# A nanobody against a phospholipase D-like protein

Our target was a phospholipase D-like domain-containing protein from Actinomycetes.

Target sequence: MRARTIRRGHNRTTDDLRALMQSLFVAELLQPSDELWLISPWISDIAVIDNADLGFSGLQPDWGARDILLSEILGALTVRGCAVYVELRPDDHNTRFVKRLRAAAPSGASLNLRTSEVLHEKGLLADSFILSGSMNVTYSGVQLLDELVRLDTSASAIAEARLAFRARWGIA

Starting nanobody: QVQLVESGGGLVQPGRSLRLSCAASGYSRPFPYMAWYRQAPGKQRELVASIIIIGTTNYADSVKGRFTISRDNGKNTVYLQMNSLKPEDTAVYYCNVLTNFYWGQGTQVTVSS

In silico complex, binder last:
């Protein structure tokens, strides 16, 4: 089993990480996981899917020729039957993302938000992958800082991460 | 773990055709982005063609009208049909999935009389 590591520190590495996130989320929109976990102390509503040429409008017809933000994607996943779990600090940095995410998910959707004052854990977990490392999901975490990010698609790594995340939330 | 297996390269005369294949495995979803890049000796790797899962394709200007990218989502396989080959198409061709994250080992295409 091999994990792939991305080092950020120049424009090509930054483009690779955003492009990776776009690919992972497009795949999830096409075949939603049962659960998706986003745990990070700080989360910005970053642009994830580049739909400027309408190349992804088949995924969601009401998306225009523009960047598609993280909150919109997570909201769309809840509509498609994914249980979405988000954990972050109760910090003013996160307020806009949280507001947009709540607005993007319909009433009764499985959107599970938690704030934790002491949060050091970071990860993006789906049924198909675990993306982990030192990166916060912020504009500076994606674009400006030299960071180490690890992608693992092995069943064992995903299962271990799911157990850890579910344990944090007290879910069996 | 993601694995890519490229095939179909070889030596051909100018004006002939080749079809490259890349079978992808180790990811439990369809790959939303699949692409072919090439690298000629002494040159930087360049995009040749890309295809996203909902059908949109993109081509380098130098290959438009001659090359066609396609995919079989049931097999997680991407193809590059290369017609009217020219000596300047000589390069190692690389399969790429998950947008620059996973690369194949490359397959050599040589167009020579």
């Amino acid at each position: 089993m091999r994990a792939r590591t991305i080092r950020r520190g120049h424009n090509r590495t930054t483009d690779d990480l955003r492009a990776l996130m776009q690919s992972l989320f497009v795949a999830e929109l096409l075949q939603p996981s049962d659960e998706l976990w986003l745990i990070s102390p700080w989360i910005s509503d970053i642009a994830v899917i580049d739909n400027a040429d309408l190349g992804f409008s088949g995924l969601q017809p009401d998306w225009g020729a523009r960047d598609i933000l993280l909150s919109e994607i997570l909201g769309a996943l809840t509509v498609r039957g994914c249980a979405v779990y988000v954990e972050l600090r109760p910090d003013d940095h996160n307020t806009r993302f949280v507001k947009r995410l709540r607005a993007a998910a319909p009433s009764g959707a499985s959107l599970n938000l938690r704030t934790s004052e002491v949060l050091h854990e970071k990860g993006l977990l789906a049924d198909s992958f675990i993306l982990s490392g030192s990166m916060n999901v912020t504009y500076s975490g994606v674009q400006l800082l030299d960071e180490l990010v690890r992608l693992d698609t092995s069943a064992s790594a995903i299962a271990e991460a799911r157990l850890a995340f579910r344990a944090r939330w007290g879910i069996a | 773990q993601v694995q890519l297996v490229e095939s179909g390269g070889g030596l051909v005369q100018p004006g002939r055709s080749l079809r490259l294949s890349c079978a992808a495995s180790g990811y439990s979803r369809p790959f939303p982005y699949m692409a072919w890049y090439r690298q000629a000796p002494g040159k930087q790797r360049e995009l040749v063609a890309s295809i996203i899962i909902i059908g949109t394709t993109n081509y380098a200007d130098s290959v438009k009208g001659r090359f066609t990218i396609s995919r079989d989502n049931g097999k997680n396989t991407v193809y590059l049909q290369m017609n009217s080959l020219k000596p300047e198409d000589t390069a190692v061709y690389y399969c790429n999935v998950l947008t620059n994250f996973y690369w194949g080992q490359g397959t050599q295409v040589t167009v020579s009389s």

Every structure and binding change here was computed rather than measured, and reflects how a structure prediction model judged each variant's interface.

## The CDR1 and CDR2 loops

Let's begin with R29K/I52V, numbering sequentially along each chain. Binder R29 lay against target Q31 and S128 and hydrogen-bonded to S33 and the Q31 backbone, while binder I52 touched target F56. The prediction for R29K/I52V: probably a worse binder. No reliable binding position emerged, but lysine may have been unable to reproduce arginine's spread of hydrogen bonds.

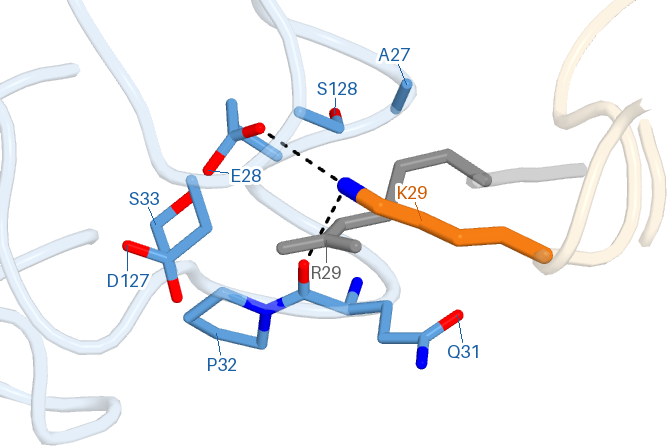
R29K, with the old side chain gray, the new one orange, and target residues including Q31, S33 and S128 blue. Each close-up shows one of several predicted models, with close polar atoms joined by dashes; only those that persist from model to model count as bonds in the text.

R29K/I53L/I54Y combined the same lysine with two mutations in CDR2, where I53 had rested on target L30 and I54 on target F56. This variant showed far poorer predicted binding than the starting design. It could not be placed with confidence, so we can only infer that reshaping two hydrophobic contacts added to any cost of losing arginine.

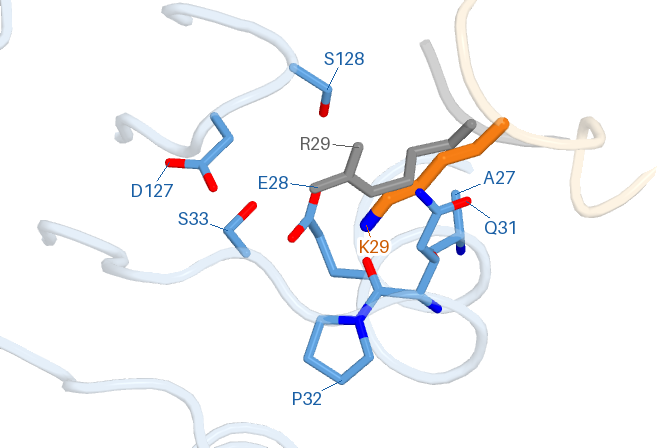
R29K overlaid on the earlier pose, near target Q31, S33 and S128.

## CDR3 and the surface around target L20

Next came S28N/L98D/F101L. Binder S28 and L98 only grazed the target, while F101 lay against target R4, I6, L20 and L151. Carrying these mutations, the binder formed a much weaker modelled interaction than the starting design, with no dependable pose. One plausible cause was the aspartate, a charge placed beside the target's nonpolar L20, L24 and L151.

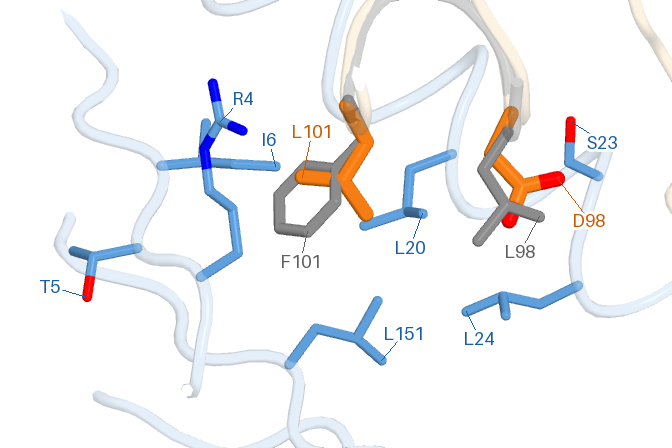
F101L and L98D overlaid on the earlier pose, near target I6, L20, L24 and L151.

T99S/F101L/Y102D changed F101 again, along with T99, which touched target A19 and hydrogen-bonded to S23, and Y102, which leaned on target R4. Compared with the starting design, this binder showed a large loss of predicted affinity. Its new contacts were uncertain, but removing two aromatic rings and a methyl group probably left too little packing surface.

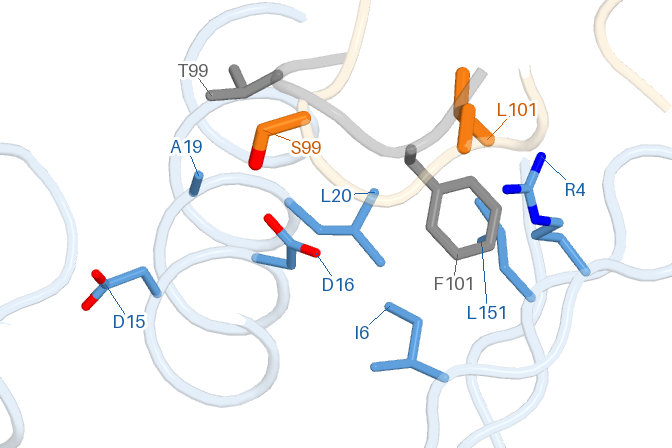
F101L and T99S overlaid on the earlier pose, near target R4, A19 and L20.

## Contacts across the three loops

P30Y/I54F/L98F put an aromatic ring in each loop. Binder P30 had brushed target Q31, I54 had touched target F56, and L98 had just reached target L20, L24 and L151. These mutations were expected to raise affinity greatly, and the variant became the best design so far.

Binder F54 now spread over target L30, F56, G58 and L59, and F98 settled against target L20, S23, L24 and L151. Binder Y30 only skimmed target A27. Fuller hydrophobic packing by the phenylalanines seemed the likely reason, although no mutation was tested alone.

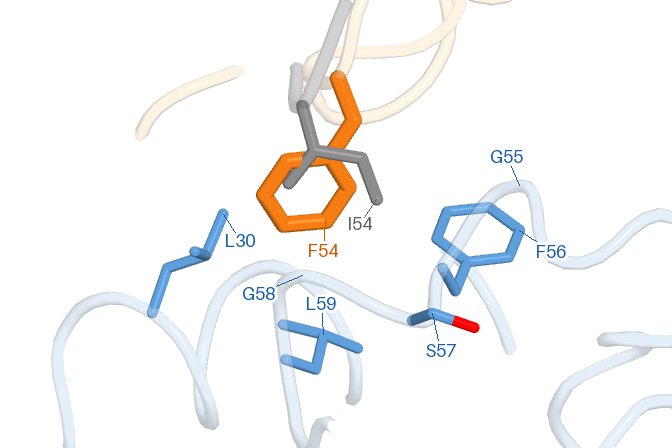
I54F beside target L30, F56, G58 and L59.

On that new background came R29Y/I52A. Binder R29 now had a salt bridge to target E28 alongside its hydrogen bonds, and I52 touched target G55 and F56. When the pair was introduced, predicted binding was sharply weakened. The model found no convincing arrangement, perhaps because tyrosine lacked the positive charge and alanine the reach.

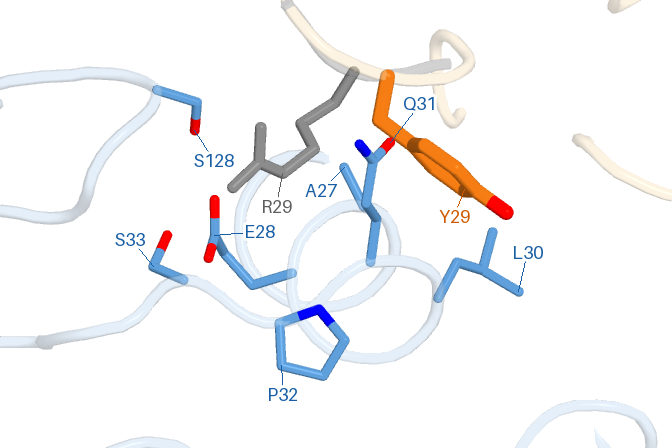
R29Y overlaid on the earlier pose, near target E28, Q31 and S33.

G26D/F54Y altered a glycine whose backbone hydrogen-bonded to target T153, and the ring lying on target L30, F56, G58 and L59. The computed verdict: probably a much worse binder than the best design so far. Its placement was unresolved. Aspartate may have restricted the backbone, or tyrosine's hydroxyl may have been costly to bury.

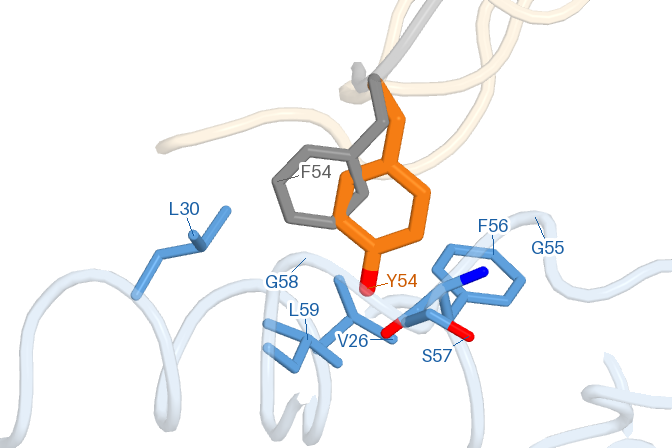
F54Y overlaid on the earlier pose, near target L30, F56 and L59.

Now consider Y27N/I52R/F101V. Binder Y27 had touched target A27, S128 and T153, I52 had met target G55 and F56, and F101 still lay among target R4, I6, L20 and L151. The variant showed much poorer modelled binding than the best design so far, and no trustworthy pose. Losing two rings while putting a charge beside target F56 could explain that.

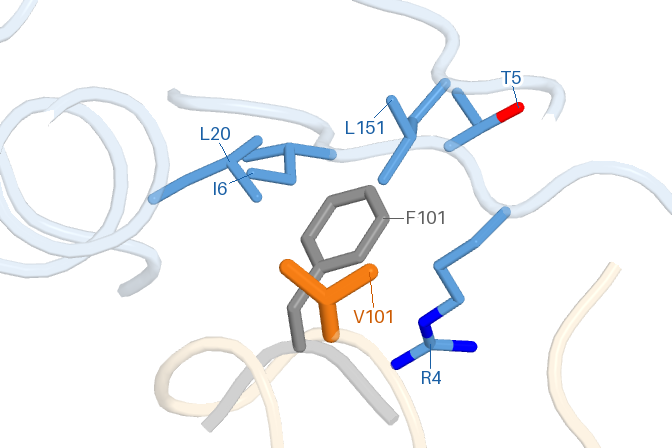
F101V overlaid on the earlier pose, near target R4, I6, L20 and L151.

F54V/T99V replaced the ring over target L30, F56, G58 and L59, and exchanged a hydroxyl for a methyl on the threonine touching target A19. Carrying both valines, the binder formed a stronger predicted interaction than the best design so far, and took its place.

The pose shifted. Binder V54 met target V26, L30 and F56, while V99 met target D16, A19 and L20. Binder Y27 gained a hydrogen bond to target S128, R29 a salt bridge to target D127, and the binder's P32 a contact with target L24. Some contacts went, including the bond from binder G26 to target T153. Together, the compact valines may have let the whole nanobody seat more snugly.

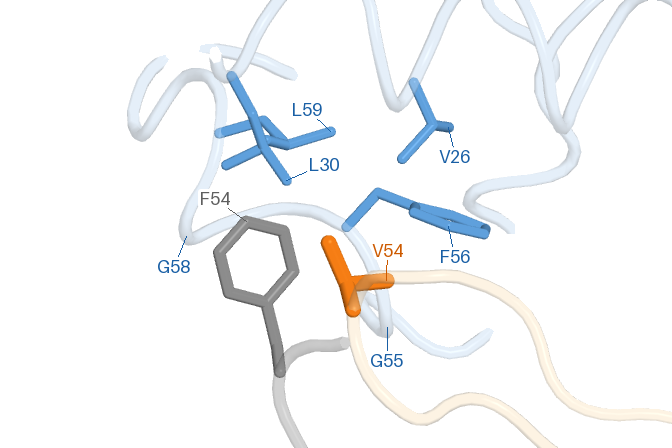
F54V beside target V26, L30 and F56.

## The edge of CDR2

T56S/Y59L changed a threonine that grazed target F56 and a tyrosine with no persistent target contact. Compared with the best design so far, this binder showed a large loss of computed affinity. Neither new residue engaged the target steadily, yet the pose moved, separating binder V54 from target L30 and breaking a hydrogen bond from binder Y102 to target T153. Direct contacts at the mutated sites did not explain this; altered support for the loop was one possibility.

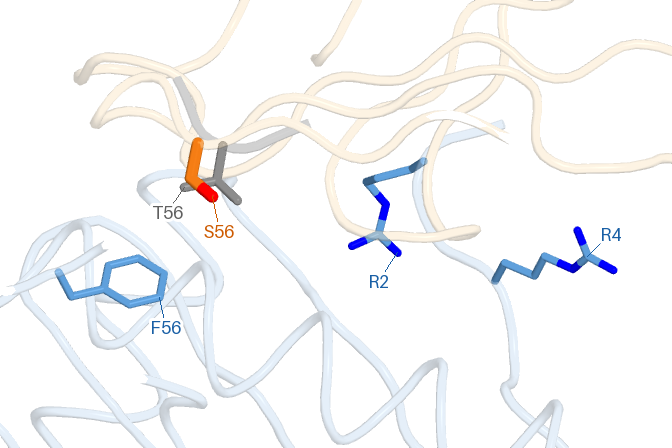
T56S with target R2, R4 and F56.

## CDR1 and CDR3 along the target helix

In Y27L/P32E, the old tyrosine had hydrogen-bonded to target S128 and touched T153, and the proline had sat against S23, L24 and A27 of the target helix. These mutations were expected to lower affinity steeply. No clear pose remained, and I would suspect both the missing hydroxyl and a charge pressed against a mostly nonpolar surface.

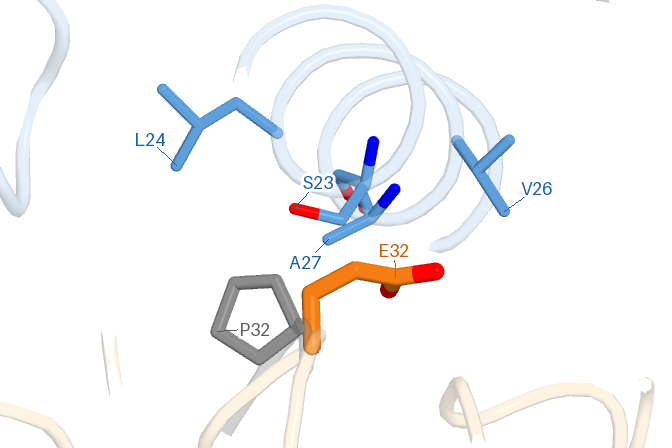
P32E overlaid on the earlier pose, near target S23, L24 and A27.

F98L/V99L/F101G changed three residues surrounding target L20. Binder F98 also reached target L24, L151 and T153, V99 reached target D16 and A19, and F101 now lay along target V149, R150 and L151. When these mutations entered the best design so far, modelled binding was greatly weakened. The new contacts could not be established, but a larger residue at 99 probably could not replace two rings.

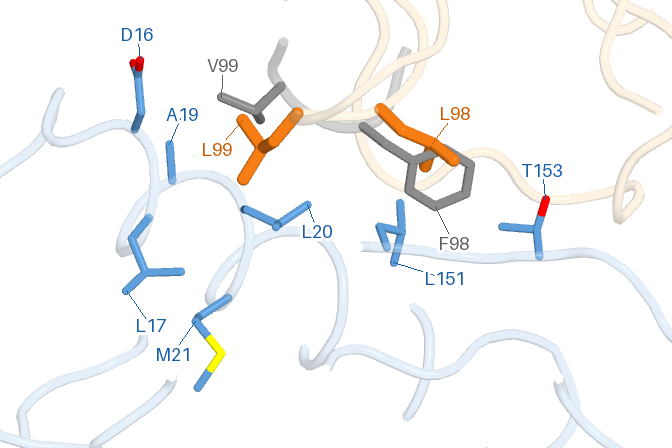
V99L and F98L overlaid on the earlier pose, near target A19, L20 and L151.

Y30P/F98L/V99P restored two starting residues and put proline at 99. Binder Y30 had no lasting contact, whereas F98 and V99 both pressed on target L20. The prediction: probably a far worse binder than the best design so far. Its position was uncertain; leucine may have underfilled the hydrophobic patch while proline distorted CDR3.

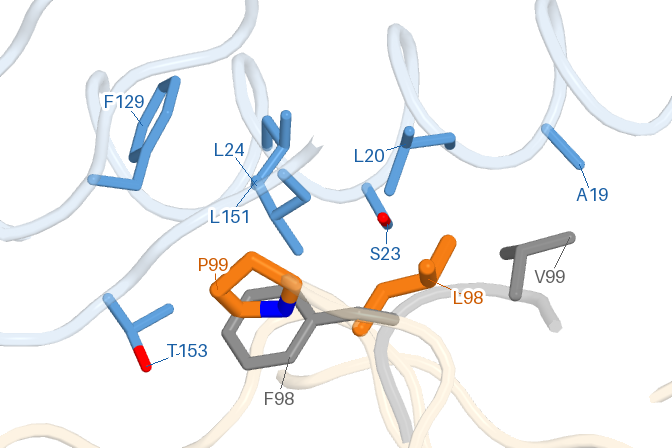
F98L and V99P overlaid on the earlier pose, near target L20, L24 and L151.

Y27R/P32L returned to the tyrosine bonded to target S128 and the proline against the target helix. This variant showed far poorer predicted binding than the best design so far and could not be placed reliably. Since leucine is nonpolar, proline's compact, rigid shape may have mattered too, though losing the tyrosine could equally have been responsible.

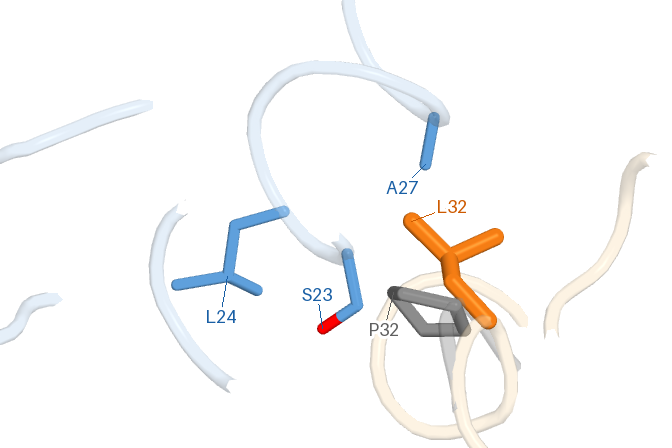
P32L overlaid on the earlier pose, near target S23, L24 and A27.

F98I/V99K/F101M again changed the trio around target L20. Carrying these mutations, the binder formed a much weaker computed interaction than the best design so far. It adopted a different pose, with I98 on target F56, M101 on target G55, and K99 brushing target L30. Losing the rings and adding a charge probably made CDR3 a poor match for its former site.

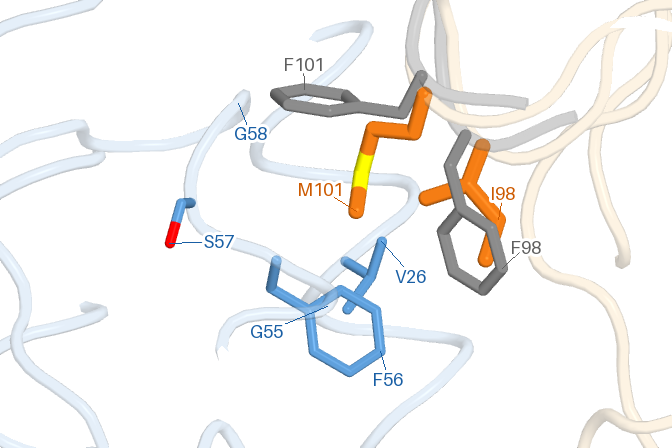
F101M and F98I near target G55 and F56, with the old binder overlaid on the new pose.

## CDR1 and its partner loops

S28T/R29L/T57Y replaced the arginine that paired with target E28 and D127 and bonded to the Q31 backbone. Binder S28 had only skimmed target S128, and T57 had no regular contact. Against the best design so far, this binder showed a large loss of predicted affinity. No credible pose emerged, most plausibly because leucine could supply neither the salt bridges nor a side-chain hydrogen bond.

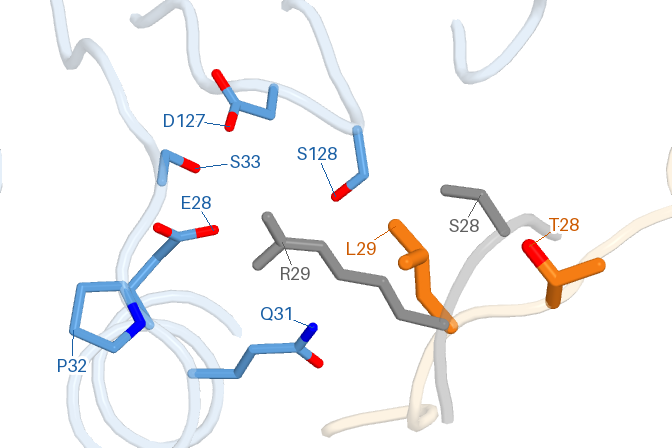
R29L and S28T overlaid on the earlier pose, near target E28, Q31, D127 and S128.

P32G/T57V/F101S changed that same threonine, the proline against target S23, L24 and A27, and the ring between target L20 and the V149–L151 strand. These mutations were expected to lower affinity substantially. The model left the contacts undetermined, but glycine may have loosened CDR1 while serine gave up hydrophobic packing.

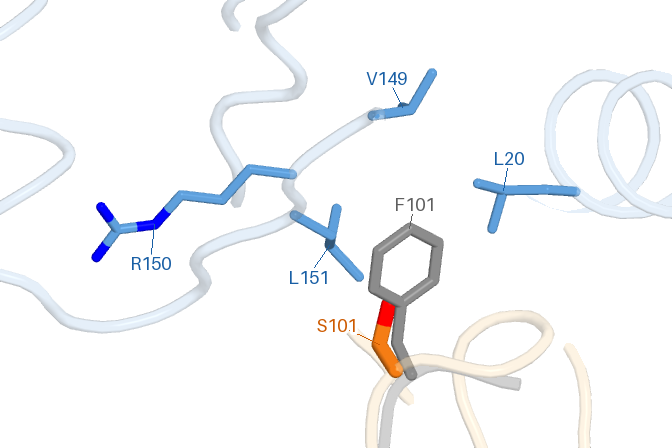
F101S overlaid on the earlier pose, near target L20, V149, R150 and L151.

## The whole interface

The best design overall carried P30Y/I54V/L98F/T99V, combining P30Y/I54F/L98F with the later F54V/T99V. It was predicted to bind far better than the starting nanobody, with a confidently modelled interface.

Final nanobody: QVQLVESGGGLVQPGRSLRLSCAASGYSRYFPYMAWYRQAPGKQRELVASIIIVGTTNYADSVKGRFTISRDNGKNTVYLQMNSLKPEDTAVYYCNVFVNFYWGQGTQVTVSS

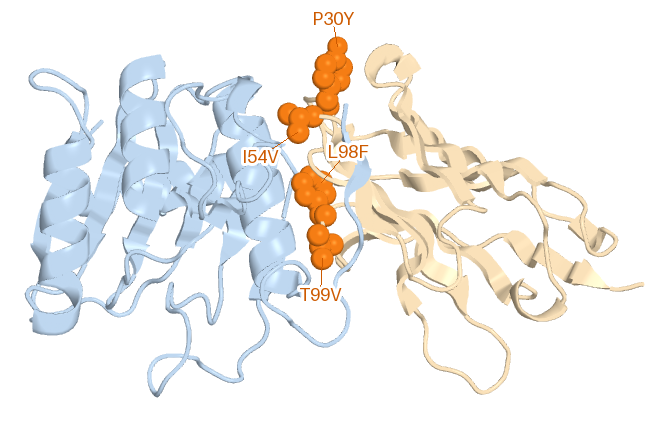
The final complex, with the target pale blue, the binder pale orange, and side chains that differ from the start as orange spheres.

So what did this target want? The predictions favored hydrophobic cover around target L20, L24 and L151, supplied by phenylalanines at binder positions 98 and 101 and a compact valine at 99. Beside them, binder N100 and Y102 hydrogen-bonded to target D16 and T153, respectively. A second nonpolar patch, around target V26, L30 and F56, suited the binder's branched I52, I53 and V54, although phenylalanine was also accommodated at 54.

In CDR1, the predictions favored proline at 32 against the helix, tyrosine at 27 bonding to target S128, and arginine at 29 reaching target E28 and D127. Binder Y30 was carried along without a clear role.

Because mutations always came in groups, each of these preferences remained an inference. With that caution, the predictions argued against replacing binder R29, removing the rings at 27, 98 or 101, putting tyrosine at 54, or placing charges at 32, 52, 98 or 99. They also favored leaving binder T56 and Y59 alone, even though these hardly met the target.